The surface this nanobody covered was a largely helical face, with its adjoining loops, of a helix-turn-helix domain-containing protein from Lactobacillus. All structures and binding effects here were model predictions, and experiments might show something different.

Target sequence: MKIGQALKEERQKLGLTQEQMIKGIINKGHYSKIERGLESTSIDTLFRILLKHHIDISDFFNKVKDN

Starting nanobody: QVQLVETGGGLVQPGGSLRLSCAASGFLSDDYVRGWARQVPGKGLEWVSYIASSGEPIYQDSVKGRFTISRDNAKSTVYLQMNSLKPEDTAVYYCATYSIDYGSGSARSSWGQGTQVTVSS

Predicted starting complex, target first:
């Protein structure tokens, strides 16, 4: 699974808007493109989002690793 | 390919201290997160502490104030200073790195073989 798709699934599971997912981290327009696979994110930004919402890092990376 | 080697584990009494080291060899990008997870007996793998690529340390609540993560980029080494150790800290400690494969939109992770920490009288 790609990082953008996995972020979208976690956000929808939590019932959050895109703005709520990334408030204080990046802008919504950039995040919308990340979810759609149109732009990359940095590893630090990804970790800040995951930790903000208490998303399990190991489980997330297992879903998005390249096999 | 990144290889990670943990050292510094051992047996210590409750209230004691240990310092873990994680040396990396091979290729590391500039944009990675490094840190520690632990395998507690009878429980799954849990994260302990990470250093962001920016240098910001991040800690699990159960270790805040007791553990300190740091790095030495010249040696490609990350350290975990563990103070005020408790029996519940007994685990195999693994170091890990995380990065993004910008070409594929996927991620990479690498893990060491682990070092045992035992806190017991």
């Amino acid at each position: 699974m790609k990082i953008g798709q996995a972020l979208k699934e976690e956000r929808q599971k939590l019932g959050l808007t895109q703005e709520q997912m990334i408030k204080g981290i990046i802008n919504k327009g950039h995040y919308s493109k990340i979810e759609r696979g149109l732009e990359s994110t940095s590893i630090d930004t990804l970790f800040r989002i995951l930790l903000k919402h208490h998303i399990d890092i190991s489980d997330f990376f297992n879903k998005v690793k390249d096999n | 390919q990144v290889q990670l080697v943990e050292t510094g584990g051992g047996l210590v009494q409750p209230g004691g201290s240990l310092r873990l080291s994680c040396a990396a060899s091979g290729f590391l990008s500039d944009d990675y997160v490094r840190g520690w997870a632990r395998q507690v007996p009878g429980k799954g793998l849990e994260w302990v502490s990470y250093i962001a690529s920016s240098g910001e340390p991040i800690y699990q609540d159960s270790v805040k104030g007791r553990f300190t993560i740091s790095r030495d980029n010249a040696k490609s080494t990350v350290y975990l200073q563990m103070n005020s150790l408790k029996p519940e800290d007994t685990a195999v400690y693994y170091c890990a790195t995380y990065s993004i494969d910008y070409g594929s939109g996927s991620a990479r992770s690498s893990w060491g073989q682990g070092t045992q920490v035992t806190v017991s009288s």

Residues are numbered sequentially along each chain, without an antibody scheme. Each step edited the template, meaning the best nanobody so far. Initially, its Val33, Trp47, Tyr50, Ile58 and Tyr98 covered a hydrophobic patch formed by target Ile43, Phe47, Leu51, Ile57 and Phe61, while CDR2 hydrogen-bonded to target Asp44.

The first step, Gly105Tyr in CDR3, was predicted to be harmless. The tyrosine kept glycine's backbone hydrogen bond to target Ile3 and added packing against target Ser40, but binder Ile100 lost touch with target Thr41 and Ser42. Gains and losses may have cancelled, and the template stayed unchanged.

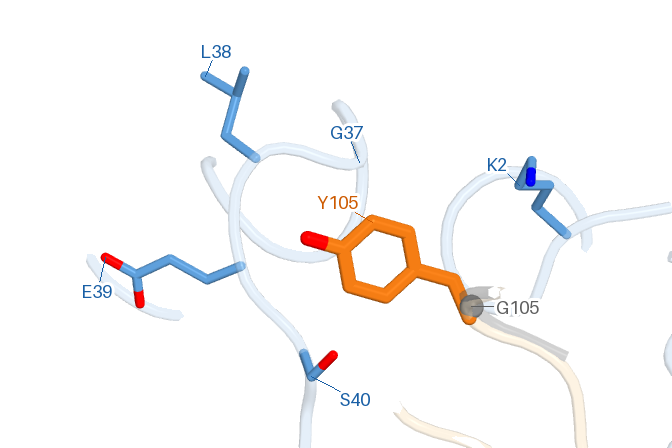
Gly105Tyr is shown near target Gly37, Glu39 and Ser40, with the old residue gray, the new one orange and target residues blue. Throughout, dashed lines are the polar contacts of just the one model drawn; the text follows the consensus of the predictions, so the two can differ.

Ser99His/Tyr102Asp, also in CDR3, was predicted to be harmful and was dropped. Position 99 only grazed the target either way, while Asp102 gave up tyrosine's packing against target Ser40. Binder Ser53 also lost its hydrogen bonds to target Asp44. This step alone could not separate the two edits.

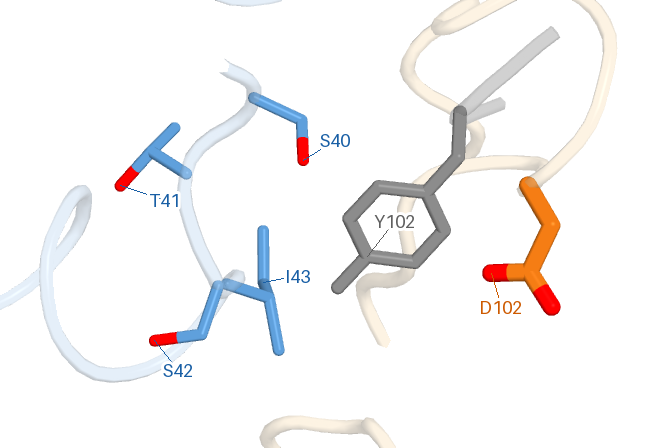
Tyr102Asp is shown beside target Ser40, Thr41, Ser42 and Ile43.

Ala52Leu/Ala107Leu was predicted to be helpful and became the template. In CDR2, Ala52 had scarcely reached target Asp44, whereas leucine lay against Asp44, Phe47 and Arg48. In CDR3, Ala107 had touched target Phe61 and made a backbone hydrogen bond to Val64; leucine lost that bond but nestled among target Ile3, Leu46, Phe60, Phe61 and Val64. Fuller hydrophobic packing probably outweighed the hydrogen bonds lost along CDR3, though neither leucine could be credited alone.

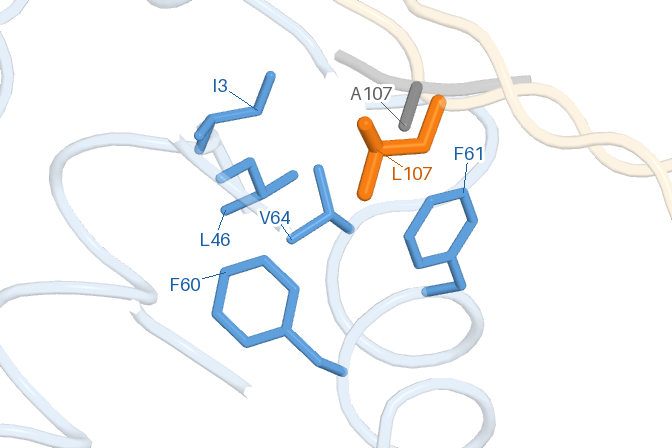
Ala107Leu is shown among target Ile3, Leu46, Phe60, Phe61 and Val64.

Tyr50Gly in CDR2 came out as helpful in the prediction and was carried forward. Tyrosine had rested on target Phe47, and glycine made no lasting contact. However, framework Trp47 now reached target Phe47 and made a backbone hydrogen bond to target Asp56, while framework Leu45 met target Ser58. Removing the ring apparently let the framework settle closer.

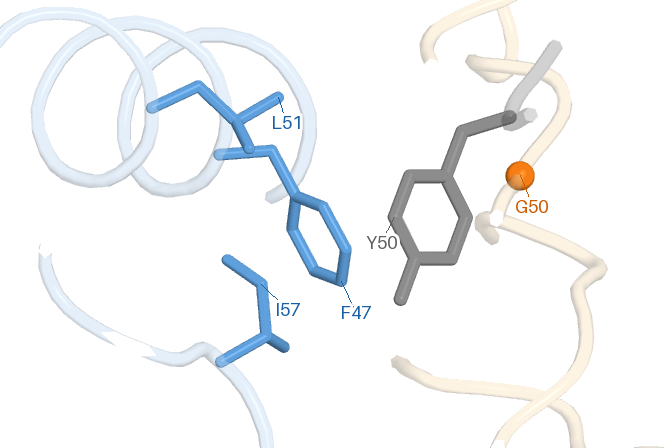
Tyr50Gly is shown facing target Phe47, Leu51 and Ile57.

Leu52Ile/Ile100Arg was predicted to be very harmful and was discarded. Ile52 touched target Asp44 but no longer Phe47 or Arg48, and binder Ser54 lost its hydrogen bonds. In CDR3, Arg100 exchanged packing against target Ile3, Thr41, Ser42 and Ile43 for a hydrogen bond to the Thr41 backbone. Both edits removed packing, so either could have contributed.

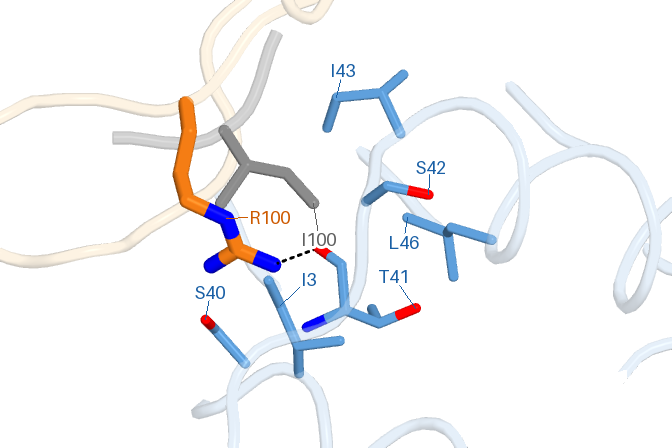
Ile100Arg is shown with target Ile3, Thr41, Ser42 and Ile43.

The predicted effect of Tyr98Arg in CDR3 was harmful, so tyrosine stayed. Its ring had lain against target Ile43, Phe47 and Phe61, and arginine kept only the phenylalanines. Binder Ser109 also slipped off target Phe61. A flexible, charged side chain probably suited this greasy patch less well than an aromatic one.

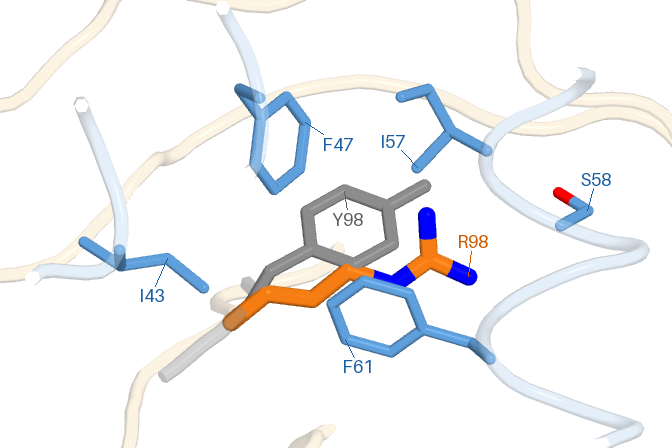
Tyr98Arg is shown against target Ile43, Phe47 and Phe61.

Ser99Asp/Ser106Asp was predicted to be harmless, leaving the template as it was. Position 99 still only brushed target Ile43, and position 106 had no stable contact before or after. Both charges were probably tolerated because they lay at the margins, although nearby CDR3 packing against target Ser40 and Ser42 was lost.

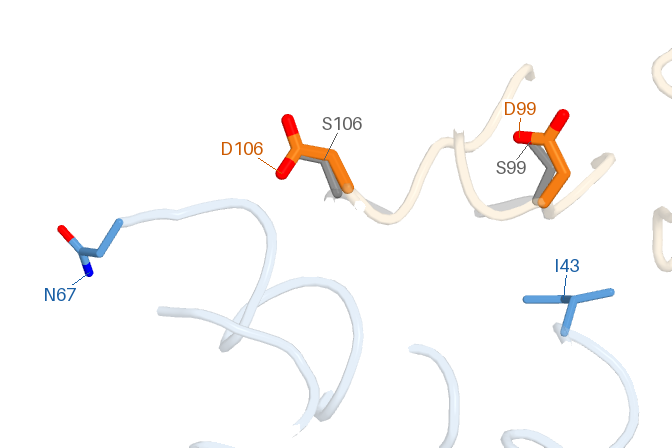
Ser99Asp/Ser106Asp is shown with target Ile43 and Asn67.

Tyr98Arg/Leu107Gln was predicted to be severely harmful and was not kept. No reliable bound arrangement emerged, so its contacts could not be read. In the template, Tyr98 and Leu107 had together covered target Ile3, Ile43, Phe47, Phe60, Phe61 and Val64. Making both polar plausibly left that hydrophobic surface without a suitable partner.

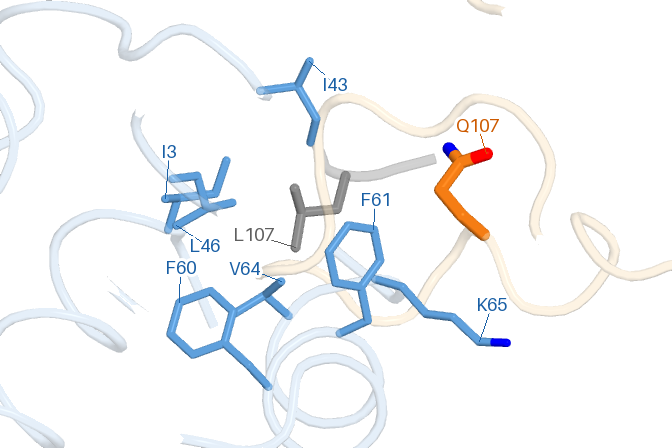
Leu107Gln, overlaid on the template's pose, is shown near target Ile3, Phe60, Phe61 and Val64.

For Leu52Phe the predicted effect was harmful, and leucine remained. Phenylalanine touched the same target residues, Asp44, Phe47 and Arg48, but binder Ser53 and Ser54 lost their hydrogen bonds to Asp44. The larger ring may have pushed the loop away from that carboxylate.

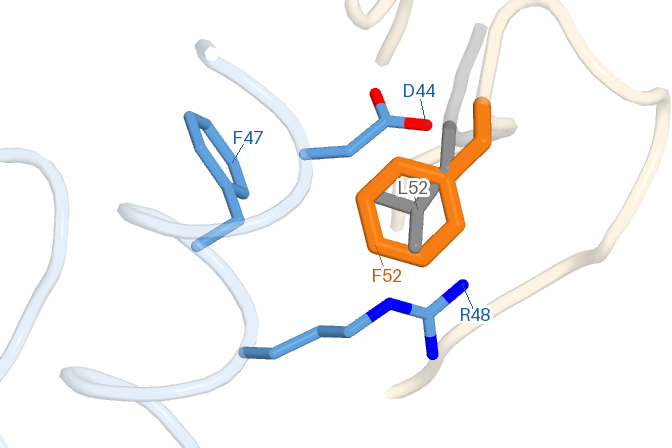
Leu52Phe is shown beside target Asp44, Phe47 and Arg48.

Tyr102Asp on its own was predicted to be harmless, and the template stood. Tyrosine's packing against target Ser40 and Ser42 vanished with nothing in its place, suggesting that it had contributed little. That cast suspicion on Ser99His in the earlier pair, although the template had since changed.

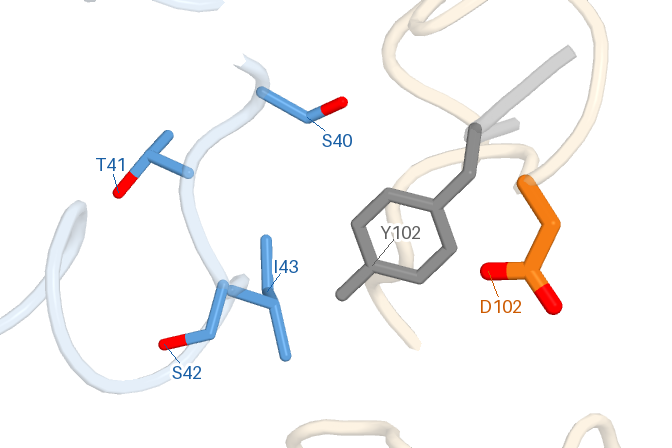
Tyr102Asp is shown alongside target Ser40, Thr41, Ser42 and Ile43.

In CDR2, Ser54Gln was predicted to be harmless but was not adopted. Glutamine lost serine's hydrogen bond to target Arg48 and kept the backbone bond to target Asp44. The backbone interaction, which did not require a serine, may have been the more important one.

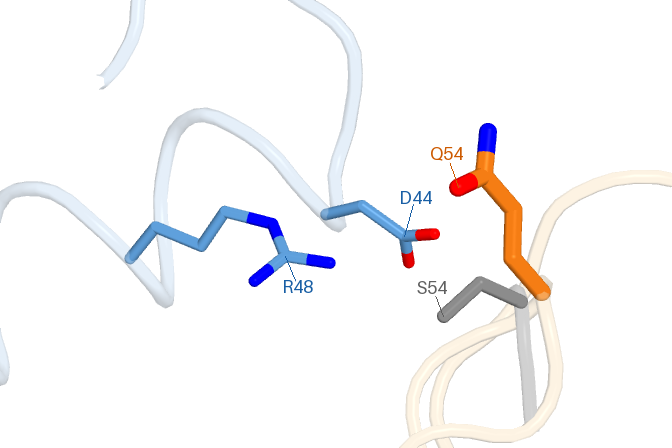
Ser54Gln is shown with target Asp44 and Arg48.

Leu52Ile/Ser53His was set aside after being predicted to be harmful. Isoleucine again lost leucine's contacts with target Phe47 and Arg48, perhaps because it branches closer to the backbone. His53 kept the backbone hydrogen bond to target Asp44 but lost the one from serine's hydroxyl, and binder Ser54 lost its bonds too. The cost could not be assigned to either edit alone.

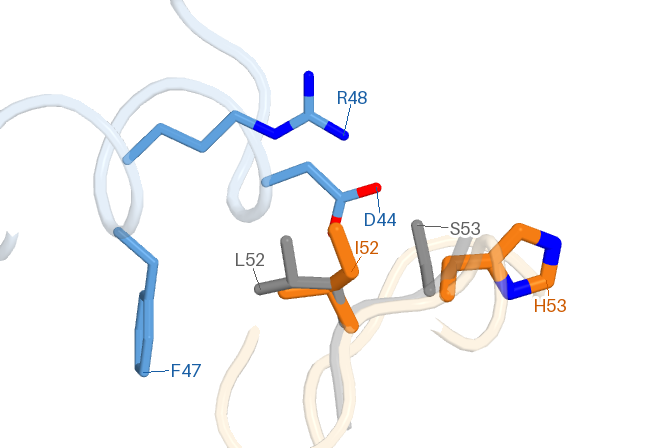
Leu52Ile/Ser53His is shown opposite target Asp44, Phe47 and Arg48.

Ser109Asp in CDR3 was predicted to be helpful and joined the template. Serine had leaned on target Phe61, whereas aspartate formed a salt bridge with target Lys65. Pairing charges beside the hydrophobic patch seemingly outweighed the loss of framework contacts with target Asp56 and Ser58, and of binder Ile100's contact with target Ile3.

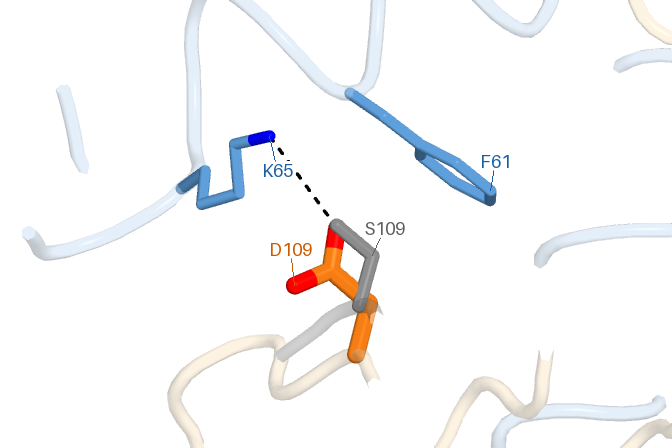
Ser109Asp is shown near target Phe61 and Lys65.

Gly50Tyr/Gly105Tyr was predicted to be very harmful and went no further. Tyr105 packed against target Gly37, Glu39 and Ser40 and bonded to the Ile3 backbone, where glycine had hardly made contact. The restored Tyr50 reached target Phe47, but binder Tyr98 lost its hold on that residue. The two tyrosines may have competed for it, at a cost that peripheral contacts could not repay.

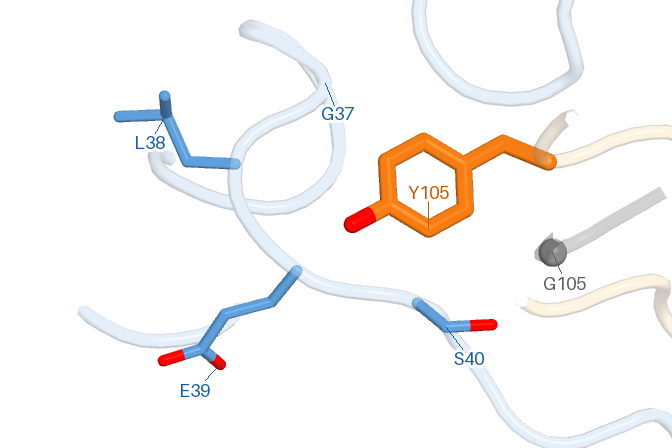
Gly105Tyr is shown beside target Gly37, Leu38, Glu39 and Ser40.

With Ser106Thr/Asp109Ser, the predicted effect was harmful, and neither edit was kept. Thr106 packed against target Asp66, which serine had only skimmed, and CDR3 gained other contacts nearby. Ser109, however, gave up the salt bridge to target Lys65. That loss was the likelier cause, given the result for Ser109Asp alone.

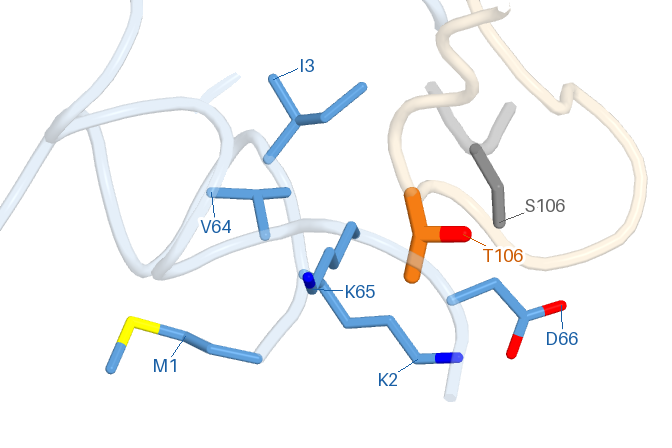
Ser106Thr is shown with target Ile3, Val64, Lys65 and Asp66.

Ile100Val was predicted to be harmless, so the template kept isoleucine. Valine preserved the packing against target Ile43 and also touched target Ile3. A slightly smaller branched hydrophobic side chain apparently served about as well.

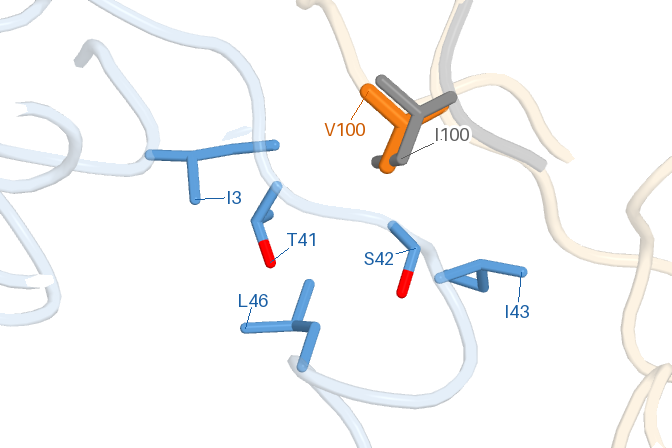
Ile100Val is shown near target Ile3, Ile43 and Leu46.

By itself, Gly50Tyr was predicted to be strongly harmful, and glycine stayed. Tyrosine regained contact with target Phe47, but binder Val33 came away from target Ile43 and Phe47, and binder Ser54 lost its backbone bond to target Asp44. This supported the idea that bulk at position 50 obstructed neighbouring contacts, and it could account for the result of Gly50Tyr/Gly105Tyr.

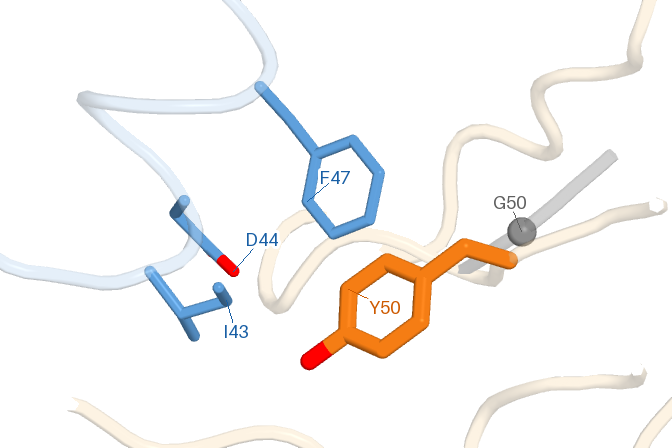
Gly50Tyr is shown facing target Ile43, Asp44 and Phe47.

Val33Trp/Leu107Ile was predicted to be very harmful and was rejected. In CDR1, Trp33 touched target Ile43 and Phe47 as valine had, but binder Trp47 lost contact with target Phe47. Ile107 kept target Phe61 and Val64, adding packing against Ile3 and backbone bonds to Val64 and Asp66. Crowding by the new tryptophan was possible, but the contacts did not explain so large a drop.

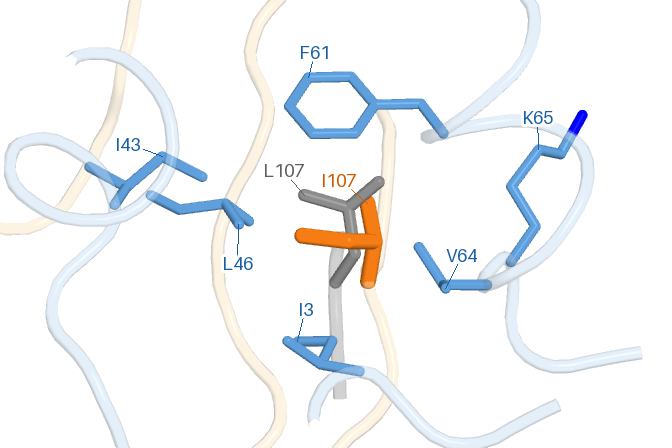
Leu107Ile is shown among target Ile3, Phe61, Val64 and Lys65.

The best design overall carried Tyr50Gly/Ala52Leu/Ala107Leu/Ser109Asp. It was predicted to be far better than the starting nanobody, and its interface was modelled with confidence.

Final nanobody: QVQLVETGGGLVQPGGSLRLSCAASGFLSDDYVRGWARQVPGKGLEWVSGILSSGEPIYQDSVKGRFTISRDNAKSTVYLQMNSLKPEDTAVYYCATYSIDYGSGSLRDSWGQGTQVTVSS

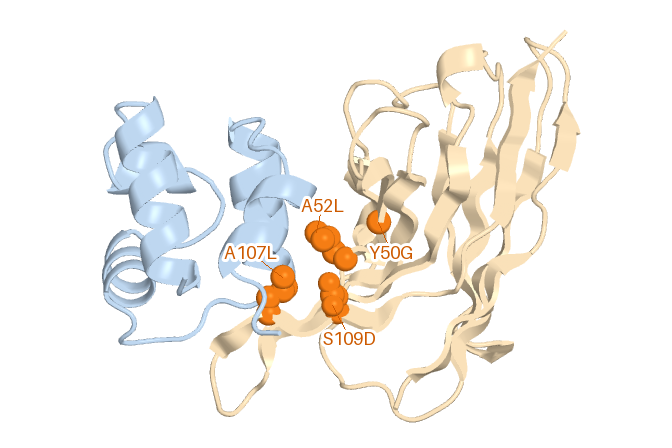
The whole final complex is shown with the target pale blue, the binder pale orange and the side chains that differ from the start as orange spheres.

Taken together, the predictions favored a close hydrophobic fit over target Ile43, Phe47, Leu51, Phe61 and Val64. On the binder, that meant aromatic Tyr98, leucines at 52 and 107, and isoleucine or valine at 100, supported by Val33, Trp47 and Ile58, with glycine at 50 apparently leaving them room. Around that core, they favored matched polar partners: binder Ser53 and the backbone of residue 54 for target Asp44, and binder Asp109 for target Lys65. Binder Glu56 also paired with target Arg48, though it was never edited.

Binder positions 54, 99, 102, 105 and 106 each tolerated some change without gain. The things to avoid, by these predictions, were a bulky ring at 50 or 52, arginine at 98 and loss of the acid at 109. Isoleucine at 52, tryptophan at 33, histidine at 53 or 99, arginine at 100 and glutamine or isoleucine at 107 were also suspect, but were seen only in paired edits.